What Changes a Nanobody's Predicted Fit to Shikimate Kinase

The target is shikimate kinase from Alkalibacterium, and the binder is a nanobody; residues are numbered sequentially along each chain.

Target sequence: MTNILLIGLTGSGKTTVGQALSEQLNLTFTDMDAYIEERAGQRIPVLFEKGENHFRELESKACRELAQQSGQVISTGGGAVVRQENHPWLKQDSFIIWLNRPVEQIARDIDTGHRPLLKDGVDRLYALYAKRKDLYAELADLVVDNSGSLEETLELILSQLPETLRKGDKR
Starting template: QVQLVESGGGLVQAGGSLRLSCAASGFITSKAVMYWYRQAPGKEREWVAAIALRGERTEYADSVKGRFTISRDNAKNTVYLQMNSLKPEDTAVYYCYVYQNGEYWGQGTQVTVSA

Here is the predicted structure of the unmutated complex.
């Protein structure tokens, strides 16, 4: 049984789409960031305070551990693609979907009480996109535009999934 | 229990080649990914290359792409690292690694590239 992985920037809708997709396909849903926090016993910001390398090691470990399981829809952390050492595990028995939501839409959804913070946050989103877009493109088996409704996004995914994945949990 | 033993390290002049071997004893699942890592003195250990045993897909760190080749023996218990066009910055202890229900590291083999 293959896993379905959702990759993309934070705010691209991986968790919402992943939950809905897992329900449609009768598969287990796993949020990689939640998995990391559960295993580490600490929240991701706290893990980052120990150093980015510390968090990236835990993220790589999560990639390896989750790849040992099957029949999942996995919402990956936005940075899981950063270390190329993760790529063999991300590709292992998986179908990878890049949820490509326009950065402008992600930026509009950022809740902020201050305009300077919103502008600085938007600049960081564009910078992350520029750094990671080639990595997402290299890994993805399917690129899906997530600019519309959840139902539209699910329809796009389901119409383009391999037949075996749409019905792969049957006897 | 899996045990990994590296061999093939040594001293070589810049521009030269070496072939490292990682012999595994014990069972390695077909879903495993086997890795080469290296650690230079005073530096953090860094990933070098990986081979997913199923399908034999390979990945390389940018610093070695085009110069190093990871491969697997058809008998499936040995992984190789062919290192060509070696540079002094490739000097390090090279470690074989596998994850399957736990982490397994080899003892390492020294590679020294003289200018």
């Amino acid at each position: 049984m293959t896993n379905i992985l959702l990759i993309g920037l934070t705010g691209s809708g991986k968790t919402t789409v992943g939950q809905a997709l897992s329900e449609q396909l009768n598969l287990t849903f796993t949020d990689m960031d939640a998995y990391i926090e559960e295993r580490a016993g600490q929240r991701i910001p706290v893990l980052f305070e120990k150093g980015e390398n510390h968090f990236r090691e835990l993220e790589s470990k999560a990639c390896r551990e989750l790849a040992q399981q099957s029949g999942q829809v996995i919402s990956t952390g936005g940075g899981a693609v950063v270390r190329q050492e993760n790529h063999p595990w991300l590709k292992q028995d998986s179908f990878i979907i890049w949820l490509n939501r326009p950065v402008e839409q992600i930026a509009r959804d950022i809740d902020t009480g201050h305009r300077p913070l919103l502008k600085d946050g938007v600049d960081r989103l564009y910078a992350l996109y520029a750094k990671r877009k080639d990595l997402y493109a290299e890994l993805a088996d399917l690129v899906v535009d997530n600019s519309g409704s959840l139902e539209e996004t699910l329809e796009l995914i389901l119409s383009q999934l391999p037949e075996t994945l749409r019905k792969g949990d049957k006897r | 229990q899996v045990q990994l033993v590296e061999s093939g390290g040594g001293l070589v002049q810049a521009g030269g080649s070496l072939r490292l071997s990682c012999a595994a004893s014990g069972f390695i699942t077909s879903k495993a990914v086997m890795y080469w890592y290296r650690q230079a003195p005073g530096k953090e250990r860094e990933w070098v290359a990986a081979i997913a045993l199923r399908g034999e897909r390979t990945e390389y760190a940018d610093s070695v792409k085009g110069r190093f080749t990871i491969s697997r023996d058809n008998a499936k218990n040995t992984v190789y690292l062919q290192m060509n066009s070696l540079k002094p910055e490739d000097t390090a202890v090279y470690y074989c690694y596998v994850y399957q229900n736990g982490e397994y590291w080899g003892q390492g083999t020294q590679v020294t590239v003289s200018a």

Every structure and every verdict on binding here is computed from models; nothing has been measured in a laboratory.

What happens when Tyr99, in CDR3, becomes aspartate and Ala52, in CDR2, becomes valine (Y99D, A52V)?
Result: The predicted effect is strongly negative, and the template stays. Tyr99 had packed against the target's Arg64, Glu65 and Gln68, while Ala52 made only slight contact with Gln92. The mutant has no dependable modelled placement. Losing the aromatic ring may matter, but the two mutations cannot be separated.

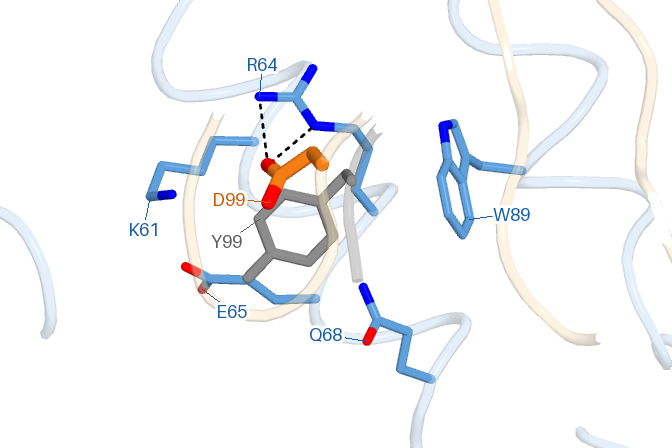
Y99D, with the old side chain in gray, the new one in orange and the target's Lys61, Arg64, Glu65, Gln68 and Trp89 in blue. In every panel, a dashed line is a polar contact in that particular model; the discussion ignores those that don't recur across predictions.

What if Ala32 in CDR1 becomes serine and Asn101 in CDR3 becomes glycine (A32S, N101G)?
Result: This mutant ranks far worse, so the template is unchanged. Ala32 had only brushed the target's Trp89, and Asn101 had no steady contact with the target. With so little contact to lose, the old interface does not explain the drop, and the new one is too uncertain to read.

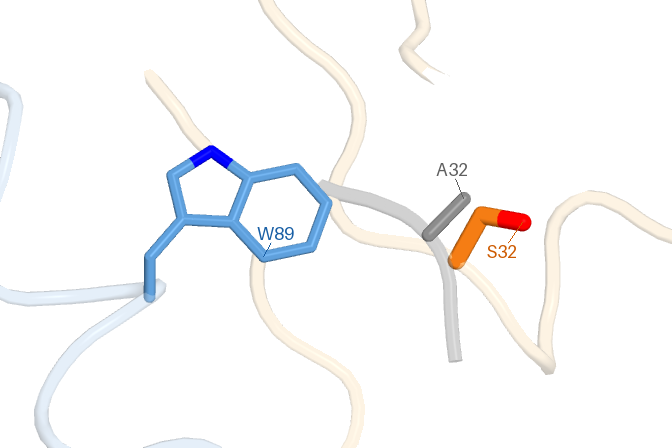
A32S beside the target's Trp89.

Can a polar, uncharged side chain serve at position 99, through Y99Q alone?
Result: It is computed to be highly unfavorable, and the template stays. Tyr99's packing on the target's Arg64, Glu65 and Gln68 has no reliable replacement in the model. Glutamine is polar but has no aromatic ring, which is a plausible reason for the loss.

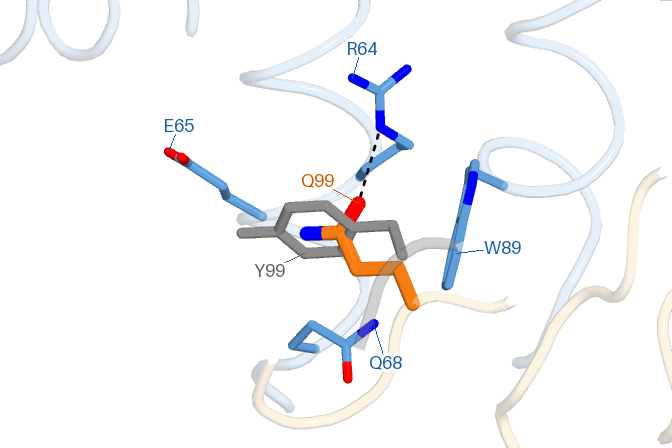
Y99Q near the target's Arg64, Glu65, Gln68 and Trp89.

Would a greasy side chain do instead, as in Y99L?
Result: The mutant ranks worse, though not by the widest margin, and the template is kept. Leucine is hydrophobic but lacks tyrosine's flat ring and hydroxyl, so it may be a poor stand-in against Arg64, Glu65 and Gln68 of the target. Its own contacts cannot be read with confidence.

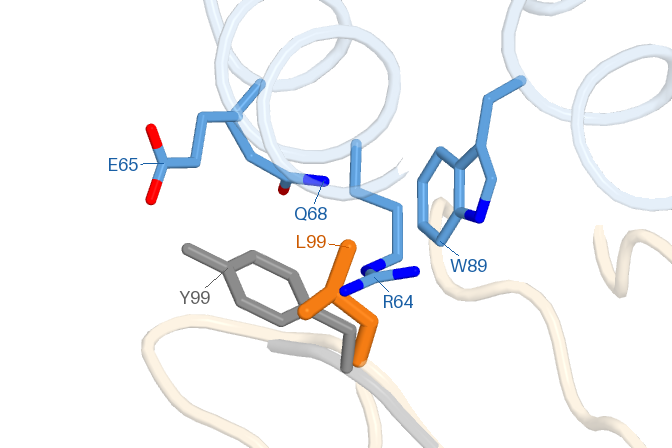
Y99L laid onto the earlier design's pose, with the target's Arg64, Glu65, Gln68 and Trp89.

And a smaller polar residue at the same place, Y99N?
Result: The mutation is predicted to be severely damaging; the template stands. Asparagine is much smaller than tyrosine and has no ring, so it probably cannot cover the same surface on Arg64, Glu65 and Gln68 of the target. No trustworthy new contacts appear.

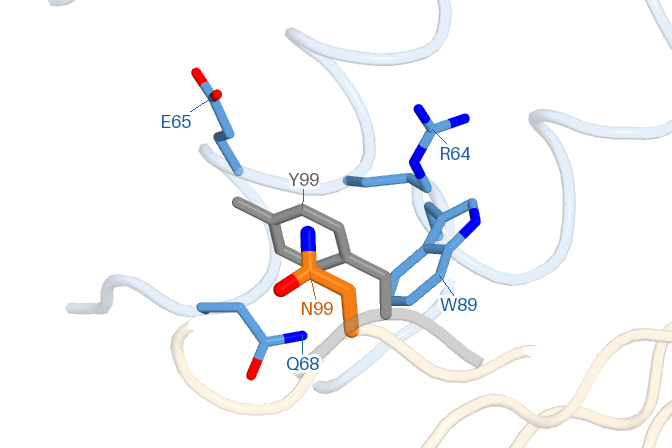
Y99N near the target's Arg64, Glu65, Gln68 and Trp89.

Val33 lies in CDR1. What does one extra carbon do there, in V33I?
Result: The predicted effect is negative, and large; the template is retained. Val33 had packed on the target's Pro88 and Trp89, and the mutant's placement is unsettled. Isoleucine is just as greasy, so the likelier problem is its extra bulk.

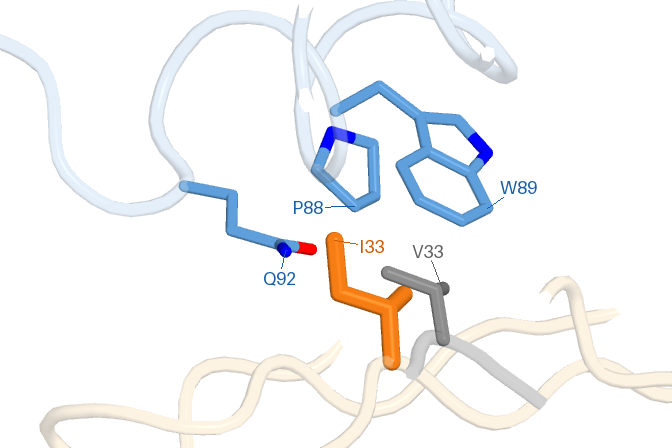
V33I near the target's Pro88, Trp89 and Gln92.

How does the template respond when two CDR1 residues change together, Lys31 to arginine and Tyr35 to asparagine (K31R, Y35N)?
Result: The pair is predicted to be advantageous, and the mutant becomes the new template. That is not obvious from the contacts. Lys31 loses a backbone hydrogen bond to the target's Gln92, and Arg31 gains nothing steady. Tyr35 had packed on Glu85 and Trp89 and hydrogen-bonded to both, whereas Asn35 only grazes Trp89. One gain is that the binder's Trp47 now packs on Pro88. Perhaps the smaller Asn35 eases the fit, but neither mutation is isolated.

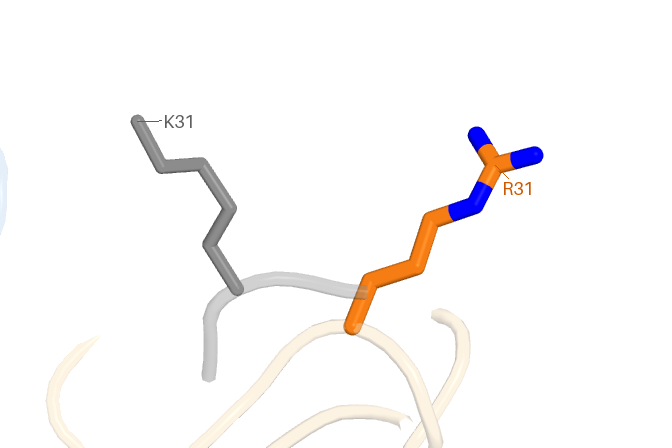
K31R, with the old binder laid onto the new pose and no target residue close enough to be drawn.

With asparagine now at 35, what follows from a smaller residue at 33 and an aromatic one at 35 (V33A, N35F)?
Result: The mutant ranks far worse, and the template does not change. Val33 had packed on the target's Trp89, with Asn35 in slight contact nearby. Alanine offers less greasy surface and phenylalanine much more bulk; either could disturb the fit, and the pair does not show which.

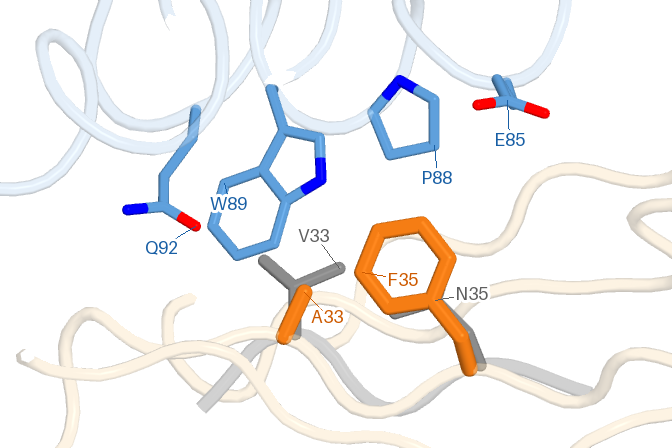
V33A and N35F near the target's Glu85, Pro88, Trp89 and Gln92.

Glu103 is in CDR3. Is its charge dispensable, as E103A would test?
Result: The change is computed to be very unfavorable, so the template is kept. Glu103 had formed a salt bridge with the target's Arg64. Alanine has no charge and cannot form one, which offers a simple reason for the loss.

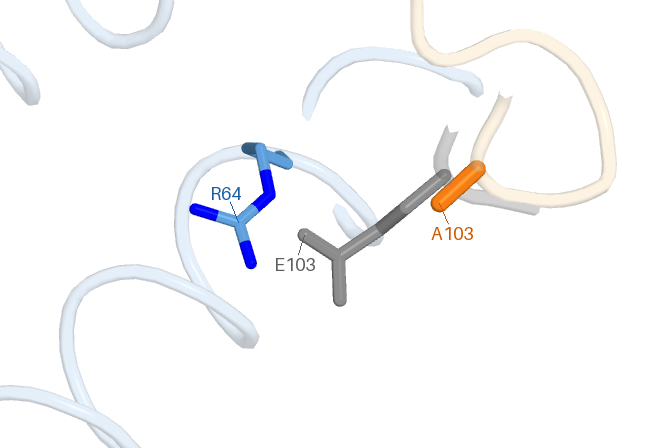
E103A beside the target's Arg64.

What if the charge at position 57, in CDR2, is reversed by R57D?
Result: This one ranks worse, by a plain margin, and the template stays. Arg57 had packed on the target's Lys91 and hydrogen-bonded to its backbone; Asp57 makes no steady contact. Aspartate is shorter, so it may simply not reach. The binder's Glu44 also moves away from the like-charged Glu57 of the target, but that relief does not rescue the mutant.

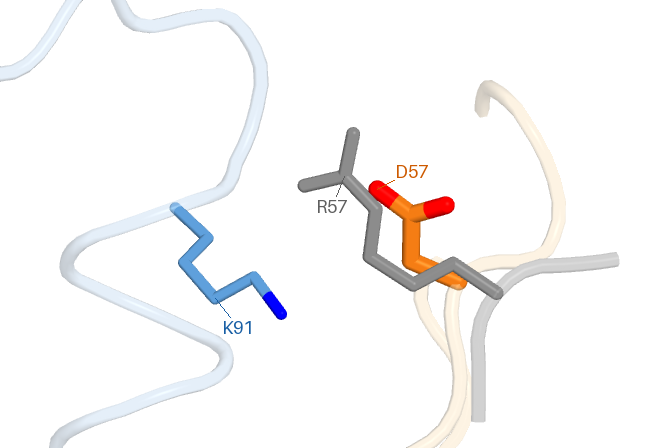
R57D beside the target's Lys91.

Does a longer acid at 57 fare differently when Val33 also becomes tyrosine (V33Y, R57E)?
Result: The predicted effect is strongly negative; the template is unchanged. The old contacts were Val33 on the target's Trp89 and Arg57 on Lys91, and no reliable ones replace them. Tyrosine is far bulkier than valine and may crowd the site, though the charge reversal at 57 could contribute too.

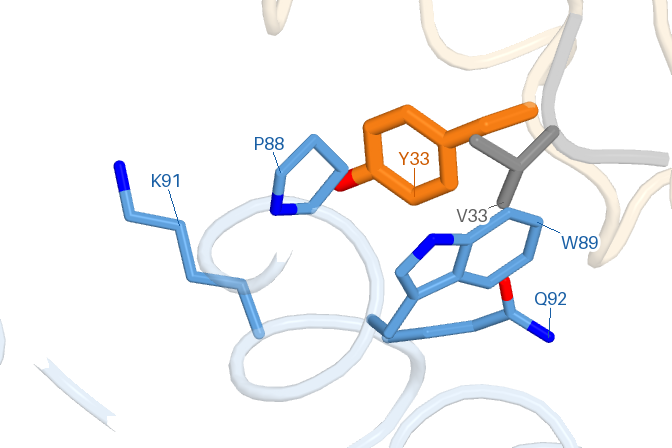
V33Y near the target's Pro88, Trp89, Lys91 and Gln92.

Two more CDR2 positions change next: what do A50Y and E59L do together?
Result: They are predicted to be badly damaging, and the template remains. Ala50 had packed on the target's Pro88; Glu59 had packed on Pro88 and Lys91 and formed a salt bridge with Lys91. Tyrosine is much larger than alanine, and leucine cannot keep the salt bridge. Which change matters more is left open.

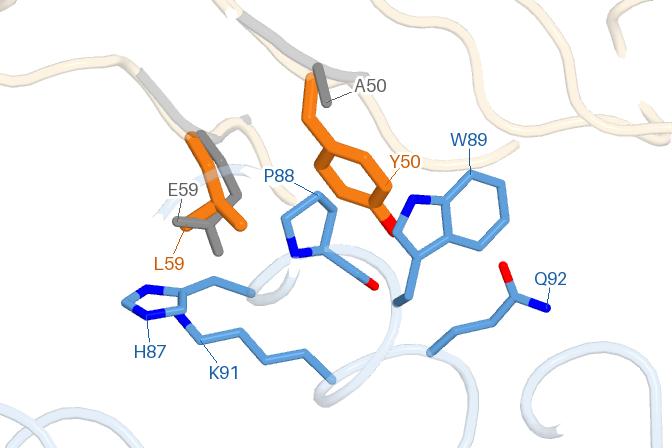
A50Y and E59L laid onto the earlier design's pose, near the target's His87, Pro88, Trp89, Lys91 and Gln92.

What if position 35 regains its original tyrosine while Arg57 becomes tryptophan (N35Y, R57W)?
Result: The mutant ranks far worse, and the template holds. Asn35 had barely met the target's Trp89, while Arg57 had packed on Lys91 and bonded to its backbone. Tryptophan is uncharged and bulky, so it may not replace arginine well, but the return of Tyr35 could also be at fault.

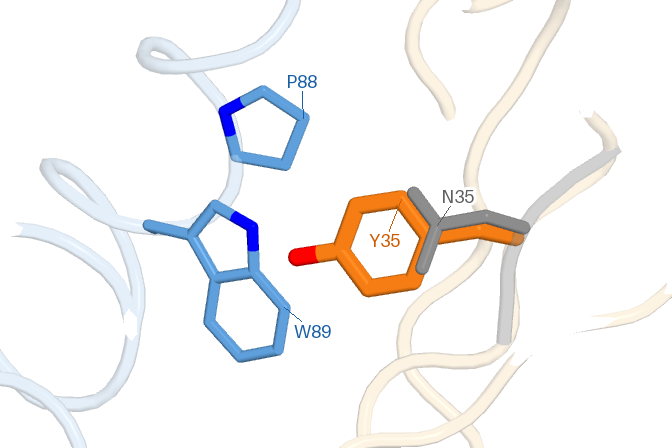
N35Y near the target's Pro88 and Trp89.

Ala52 in CDR2 has no steady contact in the current template. What does a larger greasy residue, A52I, bring?
Result: The mutation is predicted to be highly advantageous and is carried forward in the new template. Ile52 packs on the target's Pro88 and Gln92, and Val33 now packs on Gln92 as well. Arg57 loses its hydrogen bond to the backbone of Lys91, and Glu44 no longer sits near the target's Glu57. The added greasy surface against Pro88 is the likely benefit.

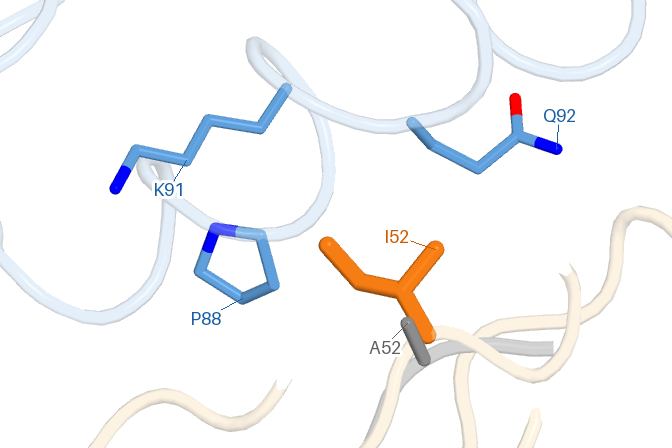
A52I near the target's Pro88, Lys91 and Gln92.

How does the template take two small polar changes, A32S in CDR1 and G55N in CDR2?
Result: The pair ranks better, and both mutations join the template. The contacts say little about why. Ala32 had lightly touched the target's Gln92; Ser32 lightly touches Gln68 and Trp89 instead. Position 55 has no steady contact before or after, and the mutations are not tested separately.

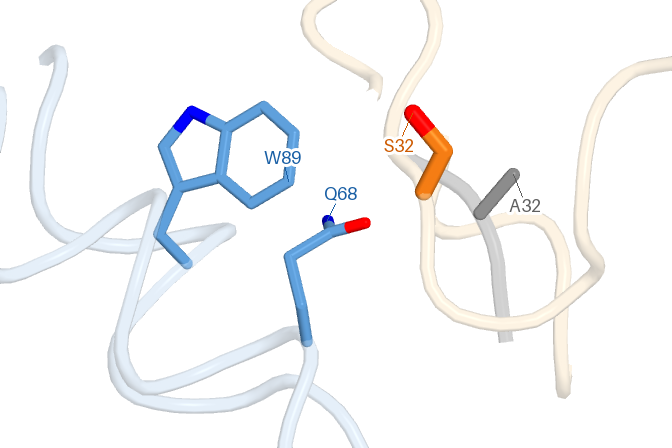
A32S near the target's Gln68 and Trp89.

Tyr99 now packs on the target's Arg64, Glu65 and Trp89 and hydrogen-bonds to Glu65. Could a positive charge, Y99K, suit that acid?
Result: It is computed to be very unfavorable, and the template is kept. Lysine could in principle attract Glu65, but it lacks the ring and would sit near the positive Arg64. No dependable new contacts emerge.

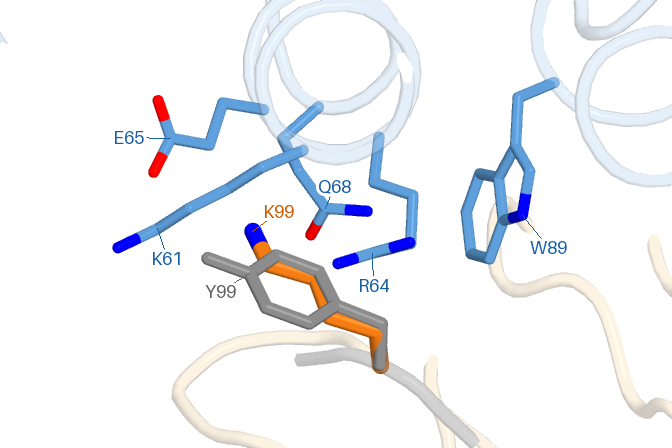
Y99K laid onto the earlier design's pose, near the target's Lys61, Arg64, Glu65, Gln68 and Trp89.

What if both CDR3 tyrosines become leucine (Y97L, Y99L)?
Result: The predicted effect is strongly negative, so the template stays. Tyr97 had packed on the target's Arg64 and hydrogen-bonded to it; Leu97 makes no steady contact. Leu99 still packs on Arg64 and Trp89 but loses Glu65. Leucine's side chain cannot hydrogen-bond, which fits both losses.

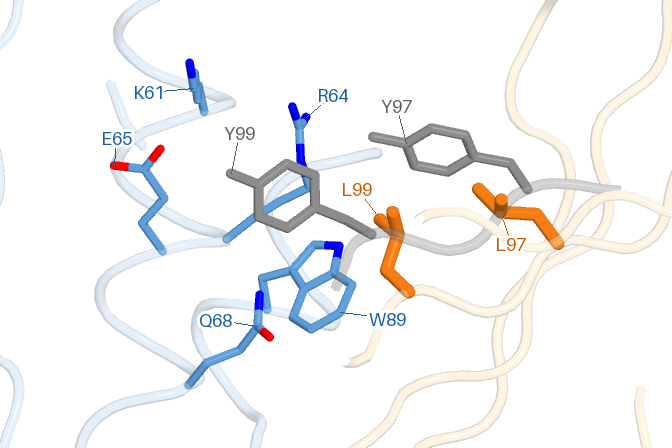
Y97L and Y99L near the target's Lys61, Arg64, Glu65, Gln68 and Trp89.

Finally, two charged CDR2 residues: what do R54K and E59Y do?
Result: The pair is predicted to be tolerated, with no clear change in rank, so the template is not replaced. Lys54 keeps both the packing and the salt bridge with the target's Asp93, as its matching charge allows. Tyr59 still packs on Pro88 and Lys91 but gives up the salt bridge with Lys91, and Arg57 now lies near that like-charged lysine.

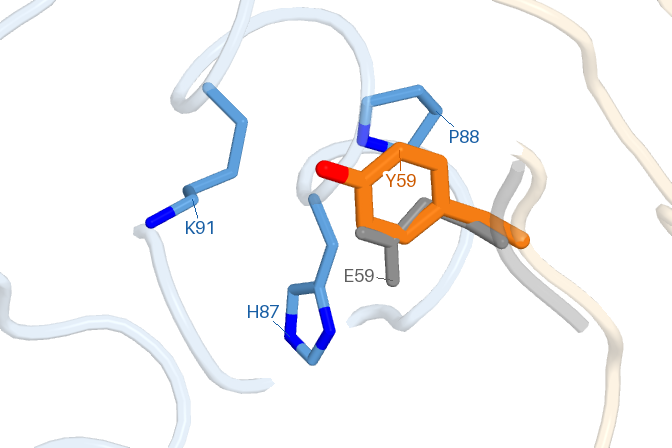
E59Y near the target's His87, Pro88 and Lys91.

The best design is therefore the template carrying K31R, A32S, Y35N, A52I and G55N, which is predicted to be far better than the starting one.

Best design: QVQLVESGGGLVQAGGSLRLSCAASGFITSRSVMNWYRQAPGKEREWVAAIILRNERTEYADSVKGRFTISRDNAKNTVYLQMNSLKPEDTAVYYCYVYQNGEYWGQGTQVTVSA

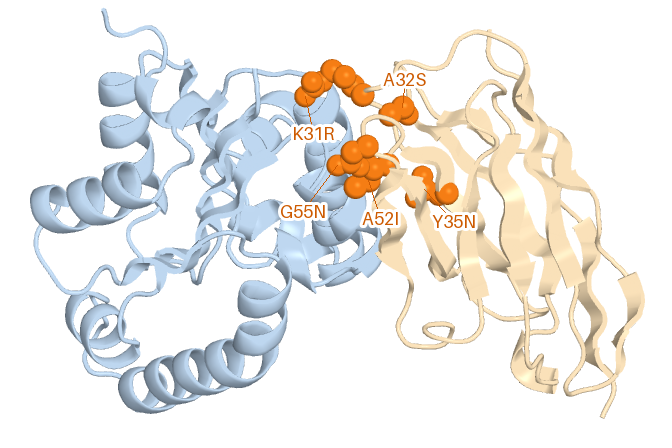
The whole final complex, with the target in pale blue, the binder in pale orange and the side chains that differ from the start as orange spheres.

What does this target want from a binder? The predictions favor a greasy patch against Pro88 and Trp89, flanked by charged and aromatic contacts. At 52, isoleucine is the clearest gain. At 33, valine is preferred: isoleucine fails alone, while alanine and tyrosine fail only in company. Position 50 probably wants a small residue, though tyrosine was tried there only alongside E59L.

In CDR3, keep Tyr99, since every replacement ranks worse, whether acidic, basic, polar or greasy. Tyr97 meets Arg64 and looks worth keeping, but it was tested only together with 99. Removing the acid at 103 is also predicted to be costly.

Around the edge, charge should complement the target. A positive residue at 54 suits Asp93, and lysine appears to serve as well as arginine. In the final model, Arg31 also pairs with Asp93 and hydrogen-bonds to the backbone of Ala67, Gln68 and Gln69, though its own share of the gain is unproven. Glu59 pairs with Lys91, yet tyrosine seems tolerated there. Arginine is the safer choice at 57, even though its bond to Lys91 proved dispensable once Ile52 was in place. At 35, asparagine arrived with a gain, and aromatic replacements failed, but always alongside another mutation.

Above all, the predictions advise against giving up the ring at 99 or adding bulk at 33.